User: This site mixes charged and greasy side chains along a strand whose backbone needs hydrogen-bond partners, and a binder has to accommodate all three. The target is an HTH LytTR-type domain-containing protein from Arcticibacterium luteifluviistationis.

Target sequence: MKILNQPKFLNQTEPSMISHLQASSNYTVLTMKNGKKLISAYHLKTFEILFSDEDFIRINRANLVNSSFIKRTVLSDHGIYIQLKNKEEILIPRRRKAMLQEKYPNLFTTSQTTL

Starting nanobody: QVQLQESGGGLVQAGGSLRLSCAASGNTFGILVVGWYRQAPGKERELVASILDDRIIYYADSVKGRFTISRDNAKNTVYLQMNSLKPEDTAVYYCAAQRYYYDGSRIVIEVNDIYWGQGTQVTVSS

Modelled complex:
Amino acid sequence: MKILNQPKFLNQTEPSMISHLQASSNYTVLTMKNGKKLISAYHLKTFEILFSDEDFIRINRANLVNSSFIKRTVLSDHGIYIQLKNKEEILIPRRRKAMLQEKYPNLFTTSQTTL
Amino acid sequence: QVQLQESGGGLVQAGGSLRLSCAASGNTFGILVVGWYRQAPGKERELVASILDDRIIYYADSVKGRFTISRDNAKNTVYLQMNSLKPEDTAVYYCAAQRYYYDGSRIVIEVNDIYWGQGTQVTVSS
Repeated sequence: MKILNQPKFLNQTEPSMISHLQASSNYTVLTMKNGKKLISAYHLKTFEILFSDEDFIRINRANLVNSSFIKRTVLSDHGIYIQLKNKEEILIPRRRKAMLQEKYPNLFTTSQTTL
Repeated sequence: QVQLQESGGGLVQAGGSLRLSCAASGNTFGILVVGWYRQAPGKERELVASILDDRIIYYADSVKGRFTISRDNAKNTVYLQMNSLKPEDTAVYYCAAQRYYYDGSRIVIEVNDIYWGQGTQVTVSS
């Protein structure tokens, strides 16, 4: 397991190689598209700022996702999730739904409710 | 591939009505969720209404009670009936479609296969 500081790991890693980033206690876990994991001592917010010009989407407090790794939106009794290419599902919090729908309409063609 | 053609836009006085149509071609209509979006100048695109099947329909709060979305599977067409139109409804209206399927009780929508129409202008004069 390798702990990277912000500048050095960016010299060896293109953002396009990253599938998603997850907050874990005091660390950020970066999962690469090839499945390799890197660990950074910086907070997820730092990466959100660093990747602001990239196609990364902050789904919730714990998850920053490369949009290219998103495959599906799942509507269930327990809420609305995005599904990644590795089948991991990430909850879209109700408070972020409207903003994400406005900014990334391909995530939300429907919002369901009732018949 | 799915191709979408909007029609029915135009100029109408406040209080009037318009019906927008979104005709789908090229693929199976019954496996599409279709949404109507609108974008006014200088504003973000917003979802106005969507229909997945006859049971799962969404309306934005700003249009509830005035707009009705429906589908005609025989014509592969989704309609947006817009009544009691207001100047703030002025926008370019877009239809969009995505494929979906059921996984048990869950509804799974493919995000990478979104299809957009070209848009139709709706202008509501006061």

How does the binder approach it?

Expert: Its CDR3 loop pairs with the backbone of target Lys71, Thr73 and Leu75. Structures and outcomes here are computed, not measured, with each effect reflecting a model's assessment of the interface. Numbering runs sequentially along each chain, without an antibody scheme. Edits always refer to the binder, and each step is compared with the parent sequence, the best design so far.

User: Arg55 in CDR2 has no steady contact, while Tyr101 in CDR3 hydrogen-bonds to target Arg72. Is Arg55Gly with Tyr101Asn favourable?

Expert: No, it is predicted to be strongly unfavourable, with no reliable pose. Asparagine may be too short to reach Arg72, though glycine could also loosen CDR2.

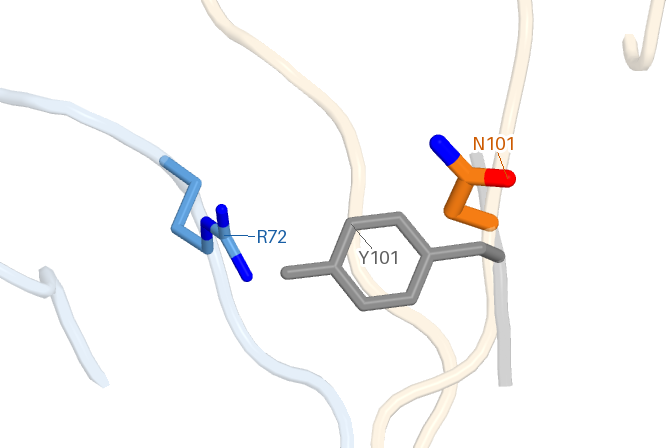
Tyr101Asn beside target Arg72, with the old side chain gray, the new one orange and target residues blue. The close-ups each come from a single predicted structure, whose polar contacts are dashed; only those that persist from model to model count as bonds in the text.

User: Val33 in CDR1 rests on target Thr110. In CDR3, Val108 lies against target Arg72 and Val74, and Ile114 against Asn106. Is Val33Thr, Val108Thr and Ile114Pro better, worse or a tie?

Expert: Worse, in the prediction. Thr33 only grazes Thr110, Thr108 keeps just Arg72, and Pro114 has no steady partner. Reduced nonpolar packing probably explains the loss.

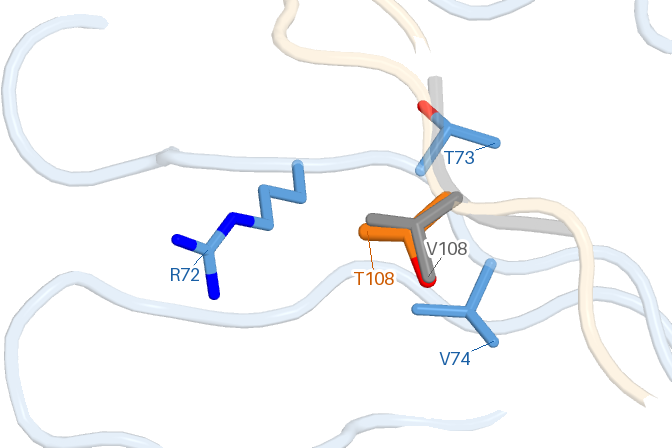
Val108Thr with target Arg72, Thr73 and Val74.

User: In CDR3, Gln98 hydrogen-bonds to target Thr109 and the Asn106 backbone, while Tyr102 has no steady contact. How would Gln98Leu with Tyr102Arg change the interaction?

Expert: It is expected to strengthen it, and both edits enter the parent sequence. Leu98 packs against Thr109 without those hydrogen bonds, and Arg102 finds no partner. Binder Asn112 also loses its bond to the target Ile70 backbone. A nonpolar side chain at 98 may be cheaper to bury, but neither edit is isolated.

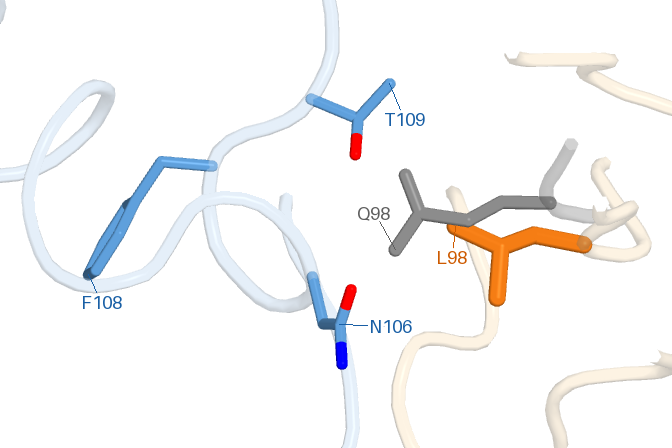
Gln98Leu with target Asn106, Phe108 and Thr109.

User: Thr28 in CDR1 has no steady partner. In CDR3, Val111 pairs with the target Lys71 backbone and touches Arg72 and Leu107, while Asn112 leans on Lys71. Are Thr28Gly, Val111Ala and Asn112Glu favourable together?

Expert: Yes, they are predicted to be favourable, and all join the parent sequence. Gly28 makes no steady contact. Ala111 keeps the pairing and adds a backbone hydrogen bond to target Asn106, while Glu112 forms a salt bridge with Lys85. Binder Val33 reaches target Phe108, and framework Tyr37 and Arg45 reach Gln101 and Pro105. A smaller side chain and a complementary charge plausibly help the binder settle.

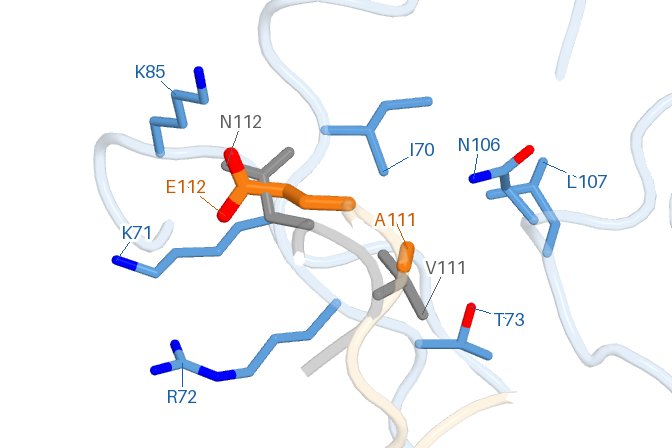
Val111Ala and Asn112Glu with target Lys71, Arg72, Lys85 and Asn106.

User: Tyr58 in CDR2 covers target Ala98 and Thr110, Ser105 in CDR3 grazes Leu75, and Ala111 bonds to Lys71 and Asn106. How would you tag Tyr58Pro, Ser105Ile and Ala111Thr?

Expert: Much worse, as modelled. The pose shifts: Pro58 meets target Ser111, Ile105 meets Asp77, and Thr111 bonds to Thr73 instead. The contacts just gained by Val33, Tyr37 and Arg45 vanish. Branching at 111 or losing the ring at 58 may unseat the binder.

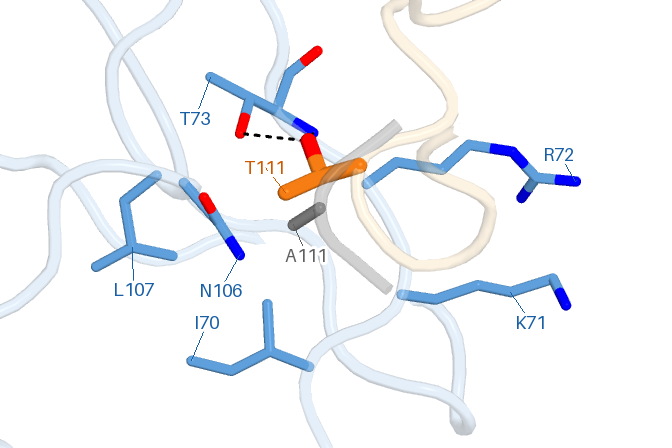
Ala111Thr with target Lys71, Thr73 and Asn106.

User: Arg55 now brushes target Gln112 and Thr113, and Tyr101 still bonds to Arg72. What would Arg55Lys with Tyr101Asp do?

Expert: It is predicted to weaken binding greatly, leaving no dependable pose. Lysine preserves the charge, so suspicion falls on aspartate, which may lack tyrosine's reach despite complementing arginine.

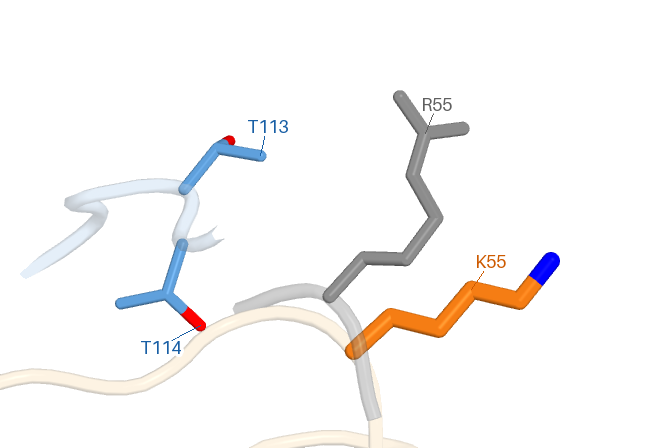
Arg55Lys overlaid on the parent pose near target Thr113 and Thr114.

User: Ile114 now touches target Pro105 and Asn106, while Tyr58 and Ala111 keep their partners. Is the set Tyr58Phe, Ala111Pro and Ile114Pro favourable?

Expert: No, the prediction is very unfavourable, and no convincing complex emerges. Proline has no backbone NH to donate, so it could disrupt strand pairing at 111, though the other edits may contribute.

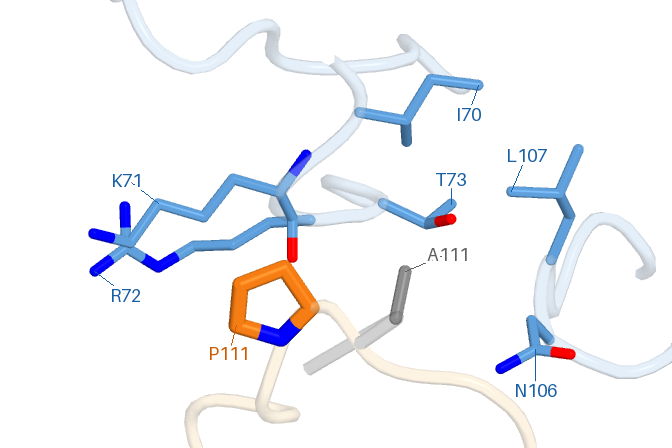
Ala111Pro overlaid on the parent pose near target Lys71, Arg72 and Asn106.

User: Ile57 in CDR2 skims target Gln112 and Thr114, and Ser105 skims Leu75. Better, worse or tie for Ile57Val with Ser105Tyr?

Expert: Far worse, by prediction. The binder moves, Val57's backbone bonds to target Gln101, and Tyr105 brushes Asp77. Framework Arg45 and Leu47 lose their hold on target Pro105, Gln101 and Glu102. The old, faint contacts don't explain so large a loss.

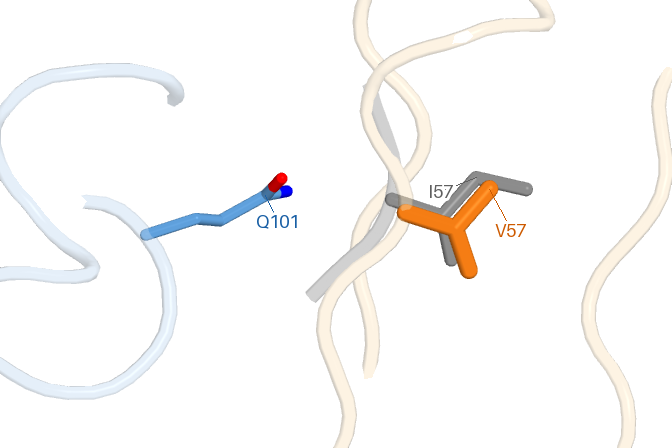
Ile57Val near target Gln101, with the old binder overlaid on the new pose.

User: Tyr101 bonds to target Arg72, while Arg106 in CDR3 lies on Val74 and forms a salt bridge with Glu89. How would Tyr101Glu with Arg106Ile affect binding?

Expert: It is expected to weaken it sharply, and the pose becomes uncertain. Isoleucine cannot form that salt bridge, and glutamate may be a poor substitute for the ring.

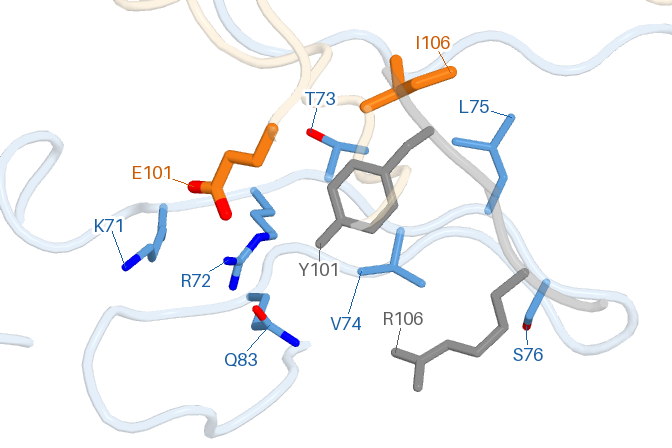
Arg106Ile and Tyr101Glu overlaid on the parent pose near target Arg72, Val74 and Ser76.

User: Ile109 in CDR3 pairs with the target Thr73 backbone and contacts Leu75 and Phe108. Glu112 touches Lys71 and bridges to Lys85. Is Ile109Val with Glu112Tyr favourable?

Expert: No, it is modelled as highly unfavourable. In a shifted pose, Val109 keeps the pairing but loses both greasy contacts, and Tyr112 rests on target Ile70 with no salt bridge. Backbone pairing alone seems insufficient.

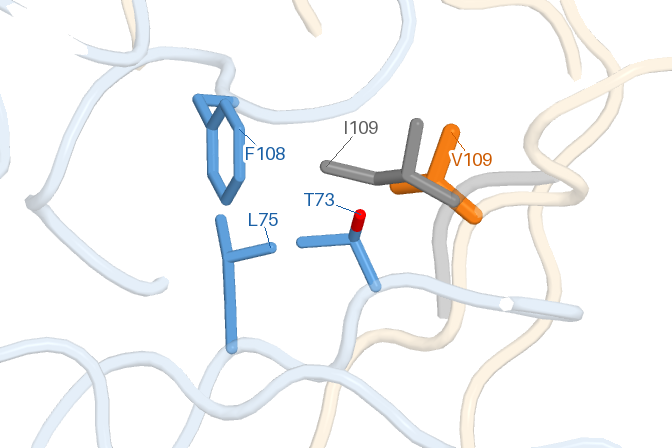
Ile109Val with target Thr73, Leu75 and Phe108.

User: Take Tyr101, bonded to target Arg72, and Glu112, paired with Lys85. Which tag fits Tyr101Phe with Glu112Leu?

Expert: Worse, by a wide predicted margin. Phe101 lies against Arg72 without the hydrogen bond, Leu112 touches target Ile70 and Lys71, and several framework contacts disappear. Nonpolar packing apparently cannot replace these polar links, though their separate worth is unknown.

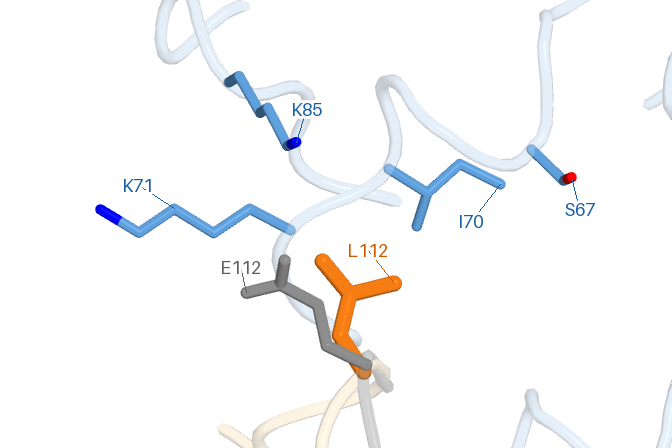
Glu112Leu with target Ile70, Lys71 and Lys85.

User: Ile56 in CDR2 sits against target Ser111, and Arg106 against Val74 and Glu89. How would Ile56Phe with Arg106Thr change things?

Expert: Predicted binding is much weaker, with no trustworthy pose. Threonine, like isoleucine earlier, lacks arginine's length and charge, and phenylalanine might crowd its site.

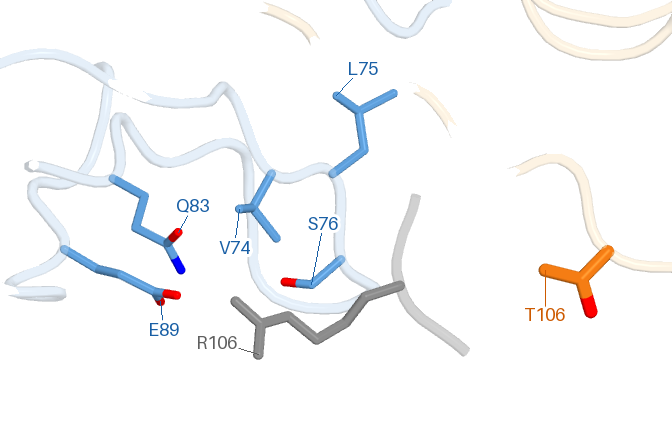
Arg106Thr overlaid on the parent pose near target Val74 and Glu89.

User: Leu52 in CDR2 touches target Phe108, Ile56 touches Ser111, and Ala111 bonds to Lys71 and Asn106. Are Leu52Ile, Ile56Asn and Ala111Asp favourable?

Expert: No, they are computed to be very unfavourable, and no clear pose forms. Aspartate may put a charge in a tight space, while the CDR2 edits could disturb packing.

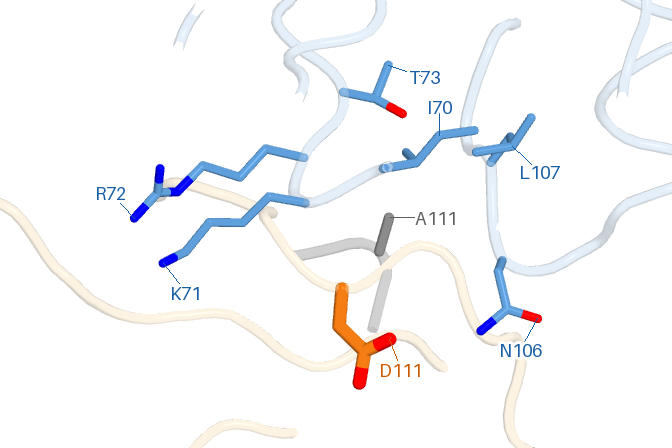
Ala111Asp overlaid on the parent pose near target Lys71, Asn106 and Leu107.

User: Ser50 in CDR2 hydrogen-bonds to target Thr110, Glu112 bridges to Lys85, and Asp113 in CDR3 grazes Asn106. How would you tag Ser50Ala, Glu112Asn and Asp113Ser?

Expert: Far worse in the model, which cannot place the binder reliably. Losing a hydroxyl and two negative charges probably costs polar interactions. Asn112 did support a pose earlier, so its return alone may not explain this.

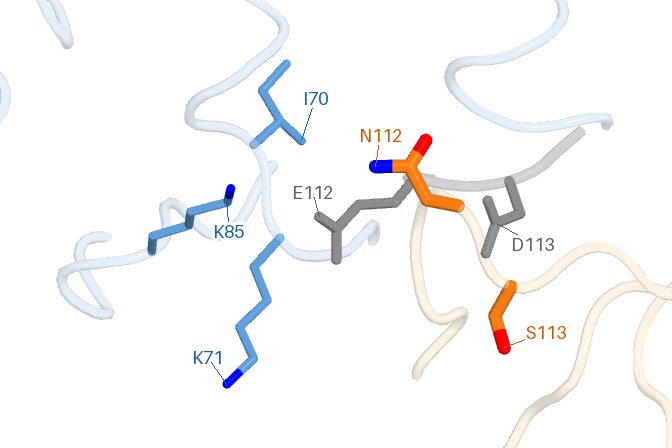
Glu112Asn and Asp113Ser with target Ile70, Lys71 and Lys85.

User: Val33 contacts target Phe108, and Ile114 contacts Pro105 and Asn106. What would Val33Tyr with Ile114Val do to the interaction?

Expert: It is expected to weaken it severely, with no credible pose. Tyrosine may be too bulky beside Phe108, and valine may pack less fully.

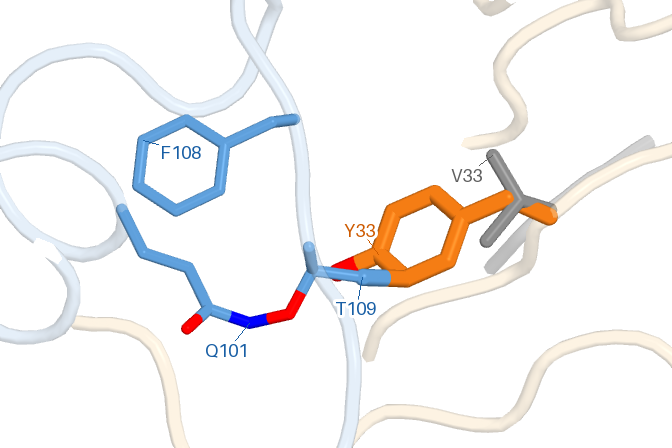
Val33Tyr with target Gln101, Phe108 and Thr109.

User: Leu52 rests on target Phe108, Tyr58 on Ala98 and Thr110, and Ser105 just reaches Leu75. Is the combination Leu52Glu, Tyr58Val and Ser105Tyr favourable?

Expert: No, it is predicted to be strongly unfavourable, without a settled pose. Glutamate would bring charge against a greasy ring, a likely penalty, while valine offers less surface than tyrosine.

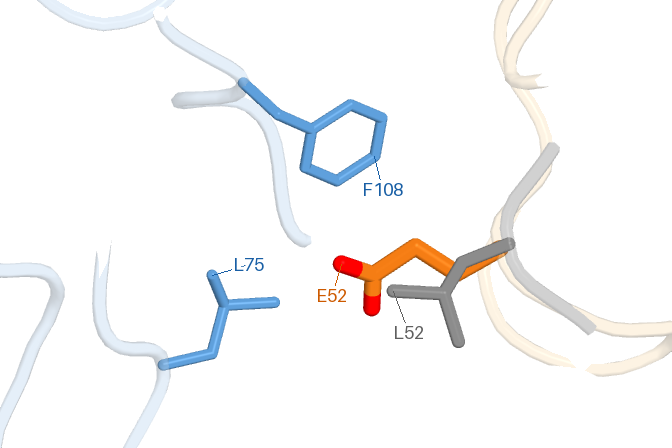
Leu52Glu overlaid on the parent pose near target Leu75 and Phe108.

User: Which design comes out best?

Expert: The one carrying Thr28Gly, Gln98Leu, Tyr102Arg, Val111Ala and Asn112Glu. It is predicted to be far better than the start, with a confidently modelled interface.

Its sequence: QVQLQESGGGLVQAGGSLRLSCAASGNGFGILVVGWYRQAPGKERELVASILDDRIIYYADSVKGRFTISRDNAKNTVYLQMNSLKPEDTAVYYCAALRYYRDGSRIVIEAEDIYWGQGTQVTVSS

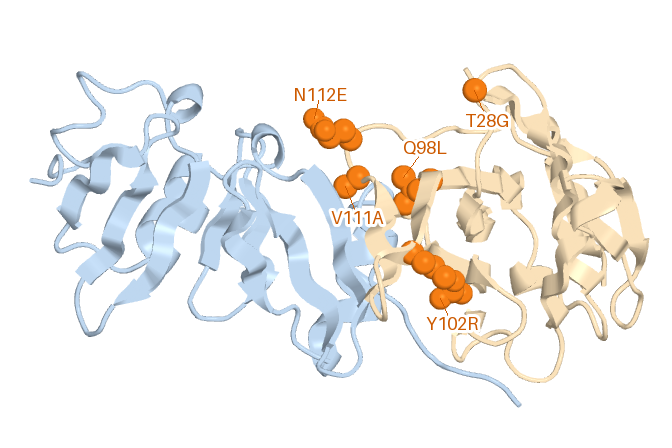
The whole final complex, with the target pale blue, the binder pale orange and side chains that differ from the start as orange spheres.

User: What does this target want from a binder?

Expert: The predictions favour a CDR3 strand whose positions 107, 109 and 111 pair with target Leu75, Thr73 and Lys71, with a small side chain at 111. Around it they favour matched polar groups: binder Tyr101 and Glu110 for target Arg72, Arg106 for Glu89, and Glu112 for Lys85.

They also favour aliphatic side chains around target Phe108, supplied by binder Val33, Leu52, Leu98 and Ile109. Binder Ser50 and Tyr58 hold target Thr110, while Ile114 and framework Tyr37, Arg45, Leu47 and Trp116 cover the stretch from target Gln101 to Asn106.

The predictions argue against proline in the paired strand, charge or extra bulk beside Phe108, large side chains at binder 105, and removing the polar partners at 101, 106 and 112. Because every step combines edits, these preferences for single positions remain inferences.